Target, the archaeal exosome complex component Rrp4: MMEERQIVVPGETIASGNEFLPGDGAWRDGTDVVAGRHGLADVQDKHVRVIPISGAYYPKRGNTIIGTVVDITFNGWLIDFGGAQNAFLGVSEVPRYINRNELREFLDFGESVVVKVWDVKSRGVDASMKMRGYGMIEGGMIVSISPNKVPRVIGREGSMVKMIKSATGCDVTVGQNGKVWVSGKDTDSEVATKKIIDFIAENATIVGLTERVEAFIKELGLQVSSAPAKPNDGVEVVEENTDSEENVEGDALSSVPSEEGKE

Starting binder, a 118-residue nanobody: QVQLVESGGGLVRPGGSLRLSCAASGSVFRISRMGWYRQAPGKQRELVARISSIGRTYYADSVKGRFTISRDNAKNAVYLQMNSLKPEDTAVYYCNAERLFGEFADYWGQGTQVTVSS

The site on Rrp4 combines acidic residues (Glu105, Glu111, Glu138, Glu190), nonpolar ones (Pro95, Phe106, Val114, Met136, Trp181), the basic Arg96 and Arg132, and accessible loop backbone at Tyr134 and Met136. The nanobody's CDR1 and CDR2 mainly face the acidic residues, while CDR3 covers most of the rest. Numbering is sequential along each chain and follows no antibody scheme. All structures and binding effects here are computed, not measured.

## Variant 1: p.Arg50Val

Binder Arg50, in CDR2, forms a salt bridge with target Glu111 and hydrogen bonds to the target backbone at Arg104 and Glu105. When p.Arg50Val is applied, contact with the target should weaken sharply. No reliable pose emerges, probably because a short, nonpolar valine can replace none of these polar links. Arg50 stays.

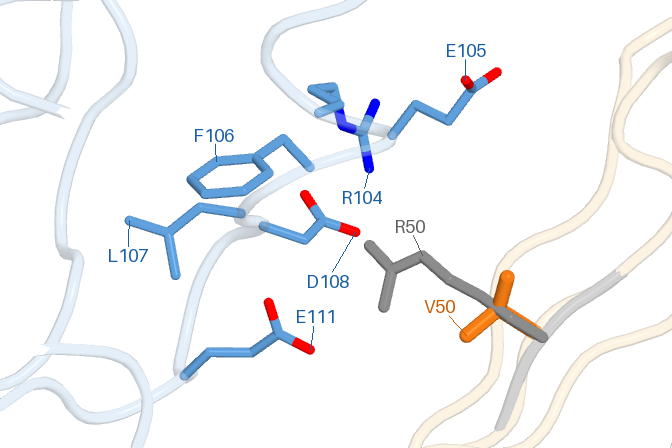
Binder p.Arg50Val laid onto the earlier pose near target Arg104, Glu105 and Glu111, with the old side chain gray, the new one orange and target residues blue. Throughout, dashed lines are the polar contacts of just the one model drawn; the discussion ignores those that don't recur across predictions.

## Variant 2: p.Leu100Gln

Binder Leu100, in CDR3, rests against target Phe106 and Met136 and shares a backbone hydrogen bond with the latter. Judged against the best design so far, p.Leu100Gln confers greatly diminished predicted binding. The variant cannot be placed with confidence. A polar amide likely suits these nonpolar neighbors poorly, and the change is dropped.

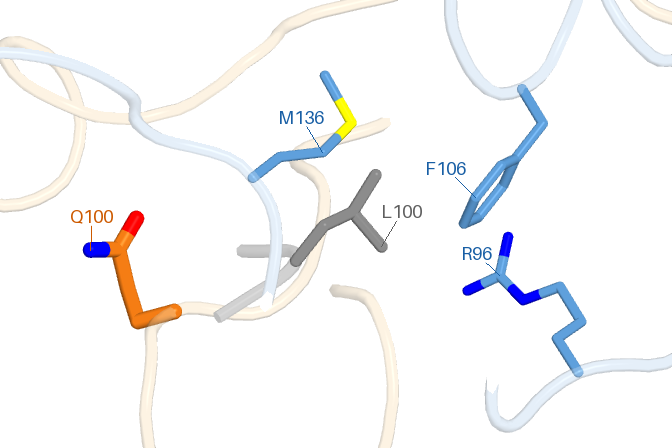
Binder p.Leu100Gln laid onto the earlier pose beside target Arg96, Phe106 and Met136.

## Variant 3: p.Arg30Phe/p.Leu100Tyr

In CDR1, binder Arg30 lies against target Asp186 and pairs with target Glu190, while binder Leu100 meets target Phe106 and Met136. If p.Arg30Phe/p.Leu100Tyr is introduced, the computed verdict for binding is severe impairment. There is no dependable pose to inspect. A lost salt bridge, crowding by tyrosine or both could be responsible, and neither change is kept.

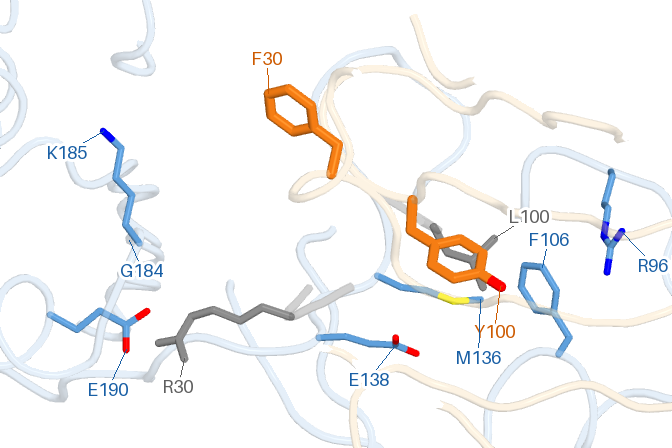
Binder p.Arg30Phe/p.Leu100Tyr with target residues including Phe106, Met136 and Glu190.

## Variant 4: p.Phe104Arg

The ring of binder Phe104, in CDR3, sits against target Pro95 and Phe106. With p.Phe104Arg, binding is expected to become much weaker. No convincing complex results. Arginine plausibly gives up nonpolar packing while bringing a positive charge near target Arg96. The starting design remains the best so far.

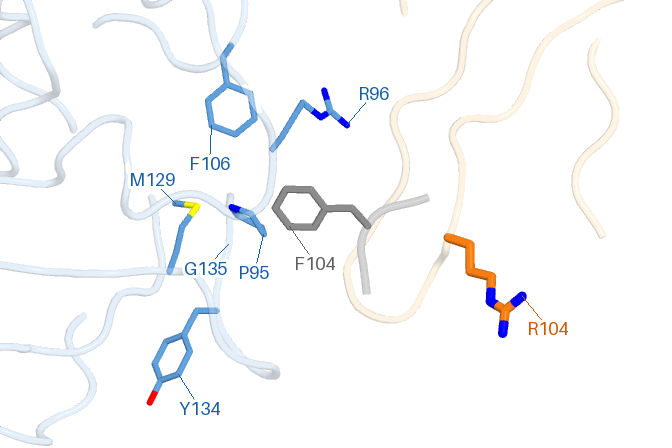
Binder p.Phe104Arg laid onto the earlier pose near target Pro95, Arg96 and Phe106.

## Variant 5: p.Ile54Gly

Binder Ile54, in CDR2, makes no consistent contact with the target. Compared with the best design so far, p.Ile54Gly confers improved predicted binding, and it is carried forward.

Gly54 only grazes target Glu138. Elsewhere, binder Arg30 gains a hydrogen bond to the backbone of target Gly184, and binder Asp106 gains a salt bridge with target Arg96. Removing an unused side chain, or freeing the backbone, may let the nanobody settle more comfortably.

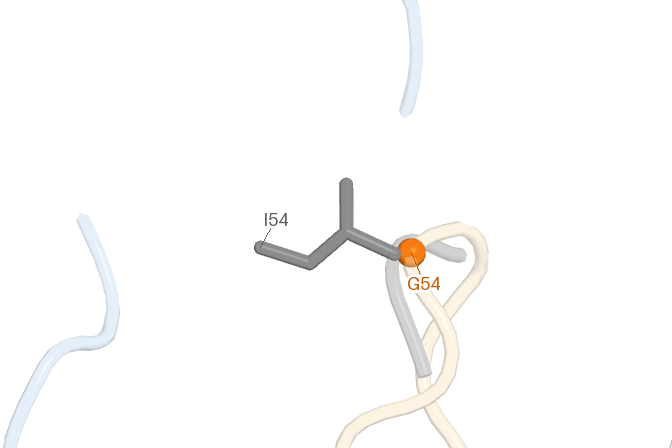
Binder p.Ile54Gly, with no target residue near enough to be drawn.

## Variant 6: p.Ser52Thr

Binder Ser52, also in CDR2, just brushes target Glu138. If p.Ser52Thr is introduced, the modelled verdict is improved binding, and the change is kept.

Thr52 lightly contacts target Glu111 and Glu138. Salt bridges appear from binder Arg33 to target Glu138 and from binder Arg50 to target Glu105, whose backbone now bonds to binder Arg56 in place of Arg50. Binder Arg56 and Phe104 lose their packing against target Gly110 and Phe106, respectively. The added methyl group may act indirectly, by repositioning nearby arginines.

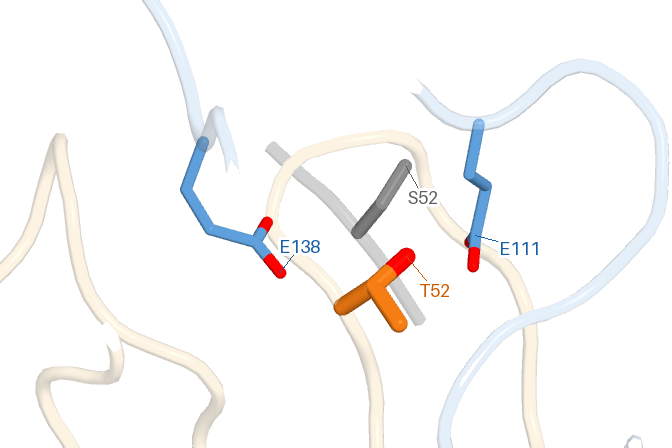
Binder p.Ser52Thr beside target Glu111 and Glu138.

## Variant 7: p.Ser53Ile/p.Gly54Leu

In CDR2, binder Ser53 nestles against target Glu138, hydrogen bonding to it and to the backbone of target Gly139. Binder Gly54 hardly reaches that glutamate. When p.Ser53Ile/p.Gly54Leu is applied, binding is predicted to weaken, so both changes are dropped.

Ile53 retains only its backbone bond to target Glu138. Leu54 adds a similar bond and leans on target Glu138 and Gly139, but the pose shifts and binder Arg30 loses its salt bridge with target Glu190. The missing hydroxyl, the added bulk or both may outweigh the new contacts.

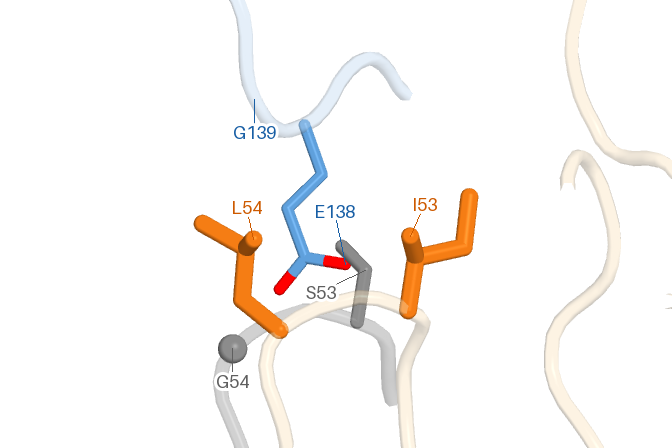
Binder p.Ser53Ile/p.Gly54Leu beside target Glu138 and Gly139.

## Variant 8: p.Tyr58Phe/p.Leu100Phe

Binder Tyr58, in CDR2, lies against target Glu105, and binder Leu100 against target Phe106 and Met136. Relative to the best design so far, p.Tyr58Phe/p.Leu100Phe confers diminished computed binding and is not kept.

Both phenylalanines preserve the old contacts, and Phe100 also reaches target Arg96. Binder Arg56 gains packing against target Glu111, while binder Phe104 leaves target Gly135. These contacts do not clearly explain the decline, and this variant cannot assign it to either change.

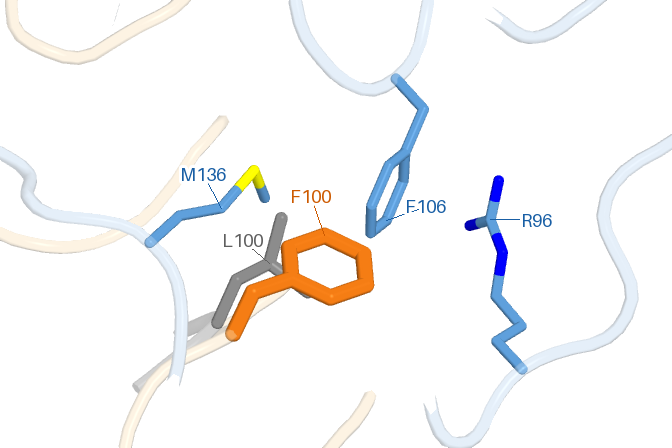
The binder's p.Leu100Phe change beside target Arg96, Phe106 and Met136.

## Variant 9: p.Ile31Asn/p.Glu103Ala

Binder Ile31, in CDR1, skims target Glu138 and Ser183, while binder Glu103, in CDR3, lies along target Arg132 in a salt bridge. If p.Ile31Asn/p.Glu103Ala is introduced, the predicted verdict for binding is improvement. Both changes are carried forward.

Asn31 hydrogen bonds to target Ser183 and to the backbone of target Glu138. Ala103 gives up the salt bridge and contacts target Glu259, and binder Arg33 parts from target Met136. The amide plausibly suits its polar surroundings, and alanine may avoid repulsion from target Glu259, but neither change is tested alone.

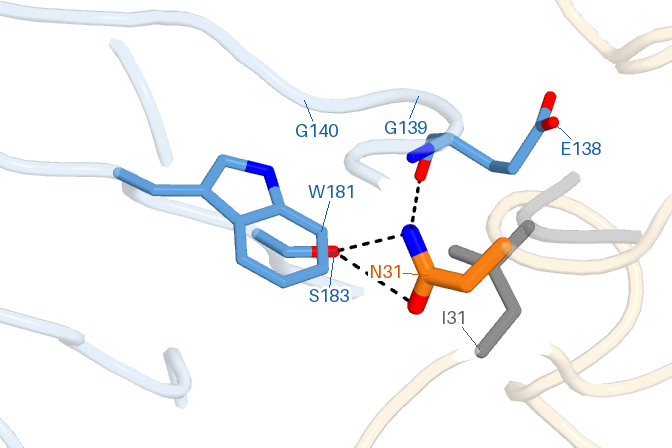
The binder's p.Ile31Asn change near target Glu138, Trp181 and Ser183.

## Variant 10: p.Leu100Phe

Binder Leu100 now touches target Arg96 as well as Phe106 and Met136. When p.Leu100Phe is applied alone, binding is expected to weaken, and leucine stays.

Phe100 keeps the same partners, and binder Arg33 regains target Met136. However, binder Glu98 loses packing against target Arg96, and binder Phe104 against target Pro95 and Gly135. The larger ring seems to displace its CDR3 neighbors. Together with the glutamine and tyrosine variants, this suggests a position suited to a nonpolar side chain of moderate size.

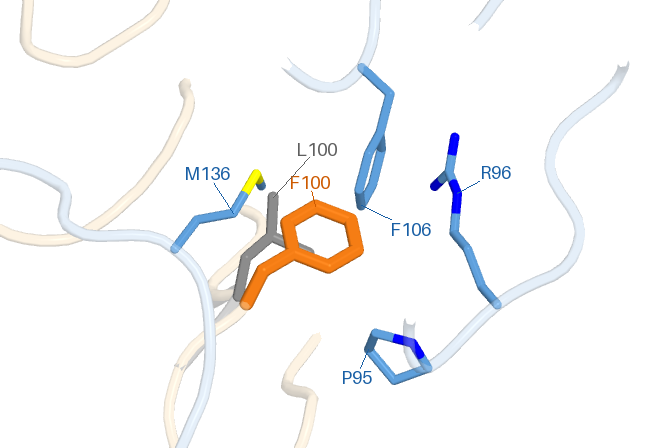
Binder p.Leu100Phe among target Pro95, Arg96, Phe106 and Met136.

## Variant 11: p.Asp106Trp

Binder Asp106, in CDR3, forms a salt bridge with target Arg96. Judged against the best design so far, p.Asp106Trp confers far poorer modelled binding and is discarded.

Trp106 lies against target Arg96 but cannot balance its charge. The pose moves, binder Asn31 loses both hydrogen bonds, and binder Arg33 approaches the like-charged target Arg96. Losing the charge pair and fitting in a large ring probably both contribute.

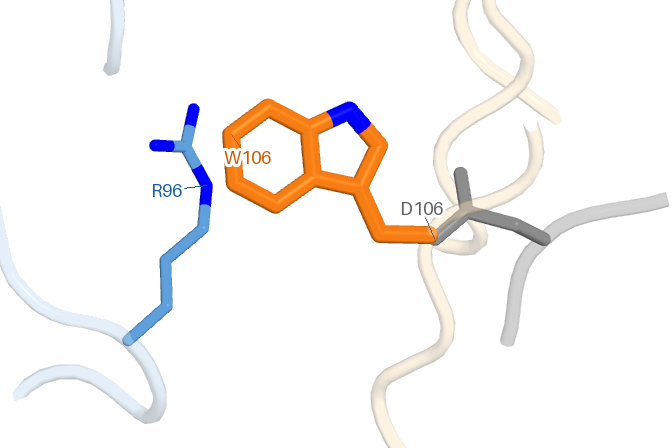
Binder p.Asp106Trp beside target Arg96.

## Variant 12: p.Arg56Glu

Binder Arg56, in CDR2, has a salt bridge to target Glu111, a hydrogen bond to the target backbone at Glu105 and contact with target Asp108. If p.Arg56Glu is introduced, the computed verdict is a large loss of binding. No trustworthy pose is found, presumably because a negative charge is repelled by this acidic patch. Arg56 is retained.

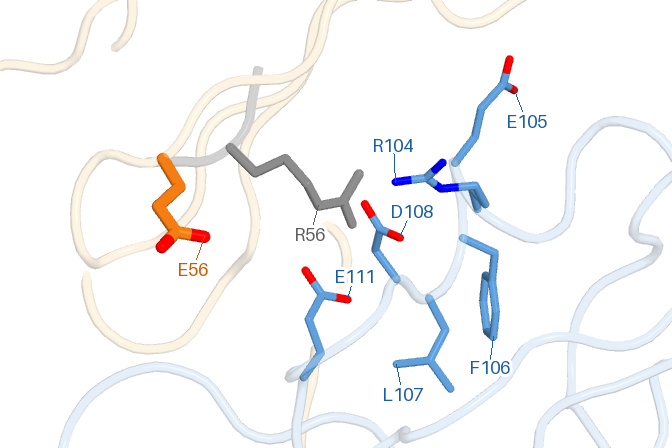
Binder p.Arg56Glu laid onto the earlier pose near target Glu105, Asp108 and Glu111.

## Variant 13: p.Arg56Tyr/p.Gly102His

Binder Arg56 engages that same acidic patch, while binder Gly102, in CDR3, bonds backbone to backbone with target Tyr134. When p.Arg56Tyr/p.Gly102His is applied, binding is predicted to weaken greatly. Neither change is kept.

Tyr56 rests on target Asp108 and Glu111 and bonds to the target backbone at Phe109, but the salt bridge is gone. His102 keeps the backbone bond and adds hydrogen bonds to target Arg132 and Gly133. The pose shifts, and binder Asn31 and Arg33 lose their links to target Glu138. Lost charge at position 56 or new bulk at 102 could each be the cause.

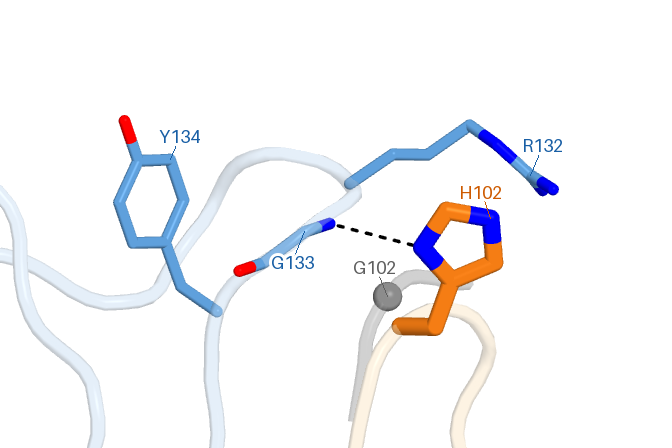
The binder's p.Gly102His change beside target Arg132, Gly133 and Tyr134.

## Variant 14: p.Asp106Asn

Binder Asp106 still pairs with target Arg96. Against the best design so far, p.Asp106Asn confers diminished predicted binding, so aspartate stays.

Asn106 finds no lasting partner on the target, and binder Glu98 loses its packing against target Arg96. Because asparagine is similar in size but neutral, the result suggests that the charge itself matters here.

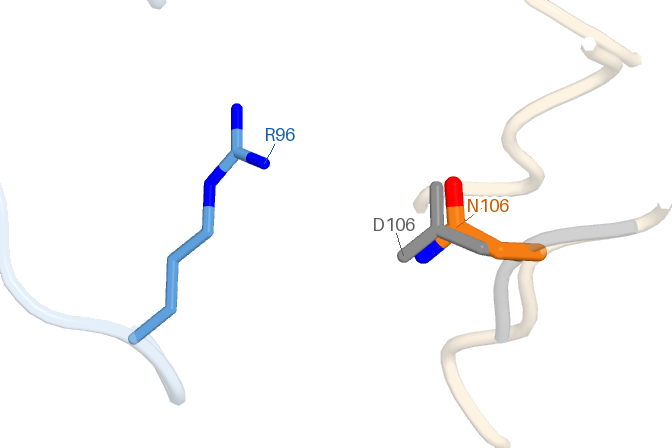
Binder p.Asp106Asn beside target Arg96.

## The best design and what the predictions favor

The best design overall carries p.Ile31Asn/p.Ser52Thr/p.Ile54Gly/p.Glu103Ala. Its predicted binding is far better than that of the starting nanobody, and its interface is modelled with confidence.

Final sequence: QVQLVESGGGLVRPGGSLRLSCAASGSVFRNSRMGWYRQAPGKQRELVARITSGGRTYYADSVKGRFTISRDNAKNAVYLQMNSLKPEDTAVYYCNAERLFGAFADYWGQGTQVTVSS

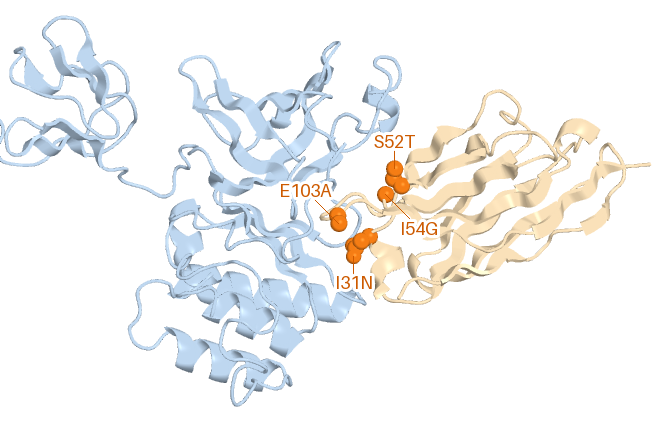
The whole final complex, with the target pale blue, the binder pale orange and side chains that differ from the start as orange spheres.

The predictions favor a binder that complements the charges of Rrp4. Binder arginines at 30, 33, 50 and 56 meet the target's glutamates, with single changes supporting 50 and 56 most directly. Binder Glu98 and Asp106 pair with target Arg96.

In CDR3, the predictions favor leucine at 100 and phenylalanine at 104 against the target's nonpolar surface. Binder Phe101, never varied, lies against target Val114 and Trp181, and binder Gly102 pairs with the target backbone. Near target Glu138, compact binder residues fare best: Asn31, Thr52, Ser53 and Gly54, although the evidence for Asn31 is shared with Ala103.

The changes to avoid are removing or reversing the charge at binder positions 50, 56 and 106, making 100 polar or larger, putting a positive charge at 104, and enlarging 53 and 54 together. Extra local contacts are a poor guide to predicted binding when they come with a shifted pose and broken links elsewhere.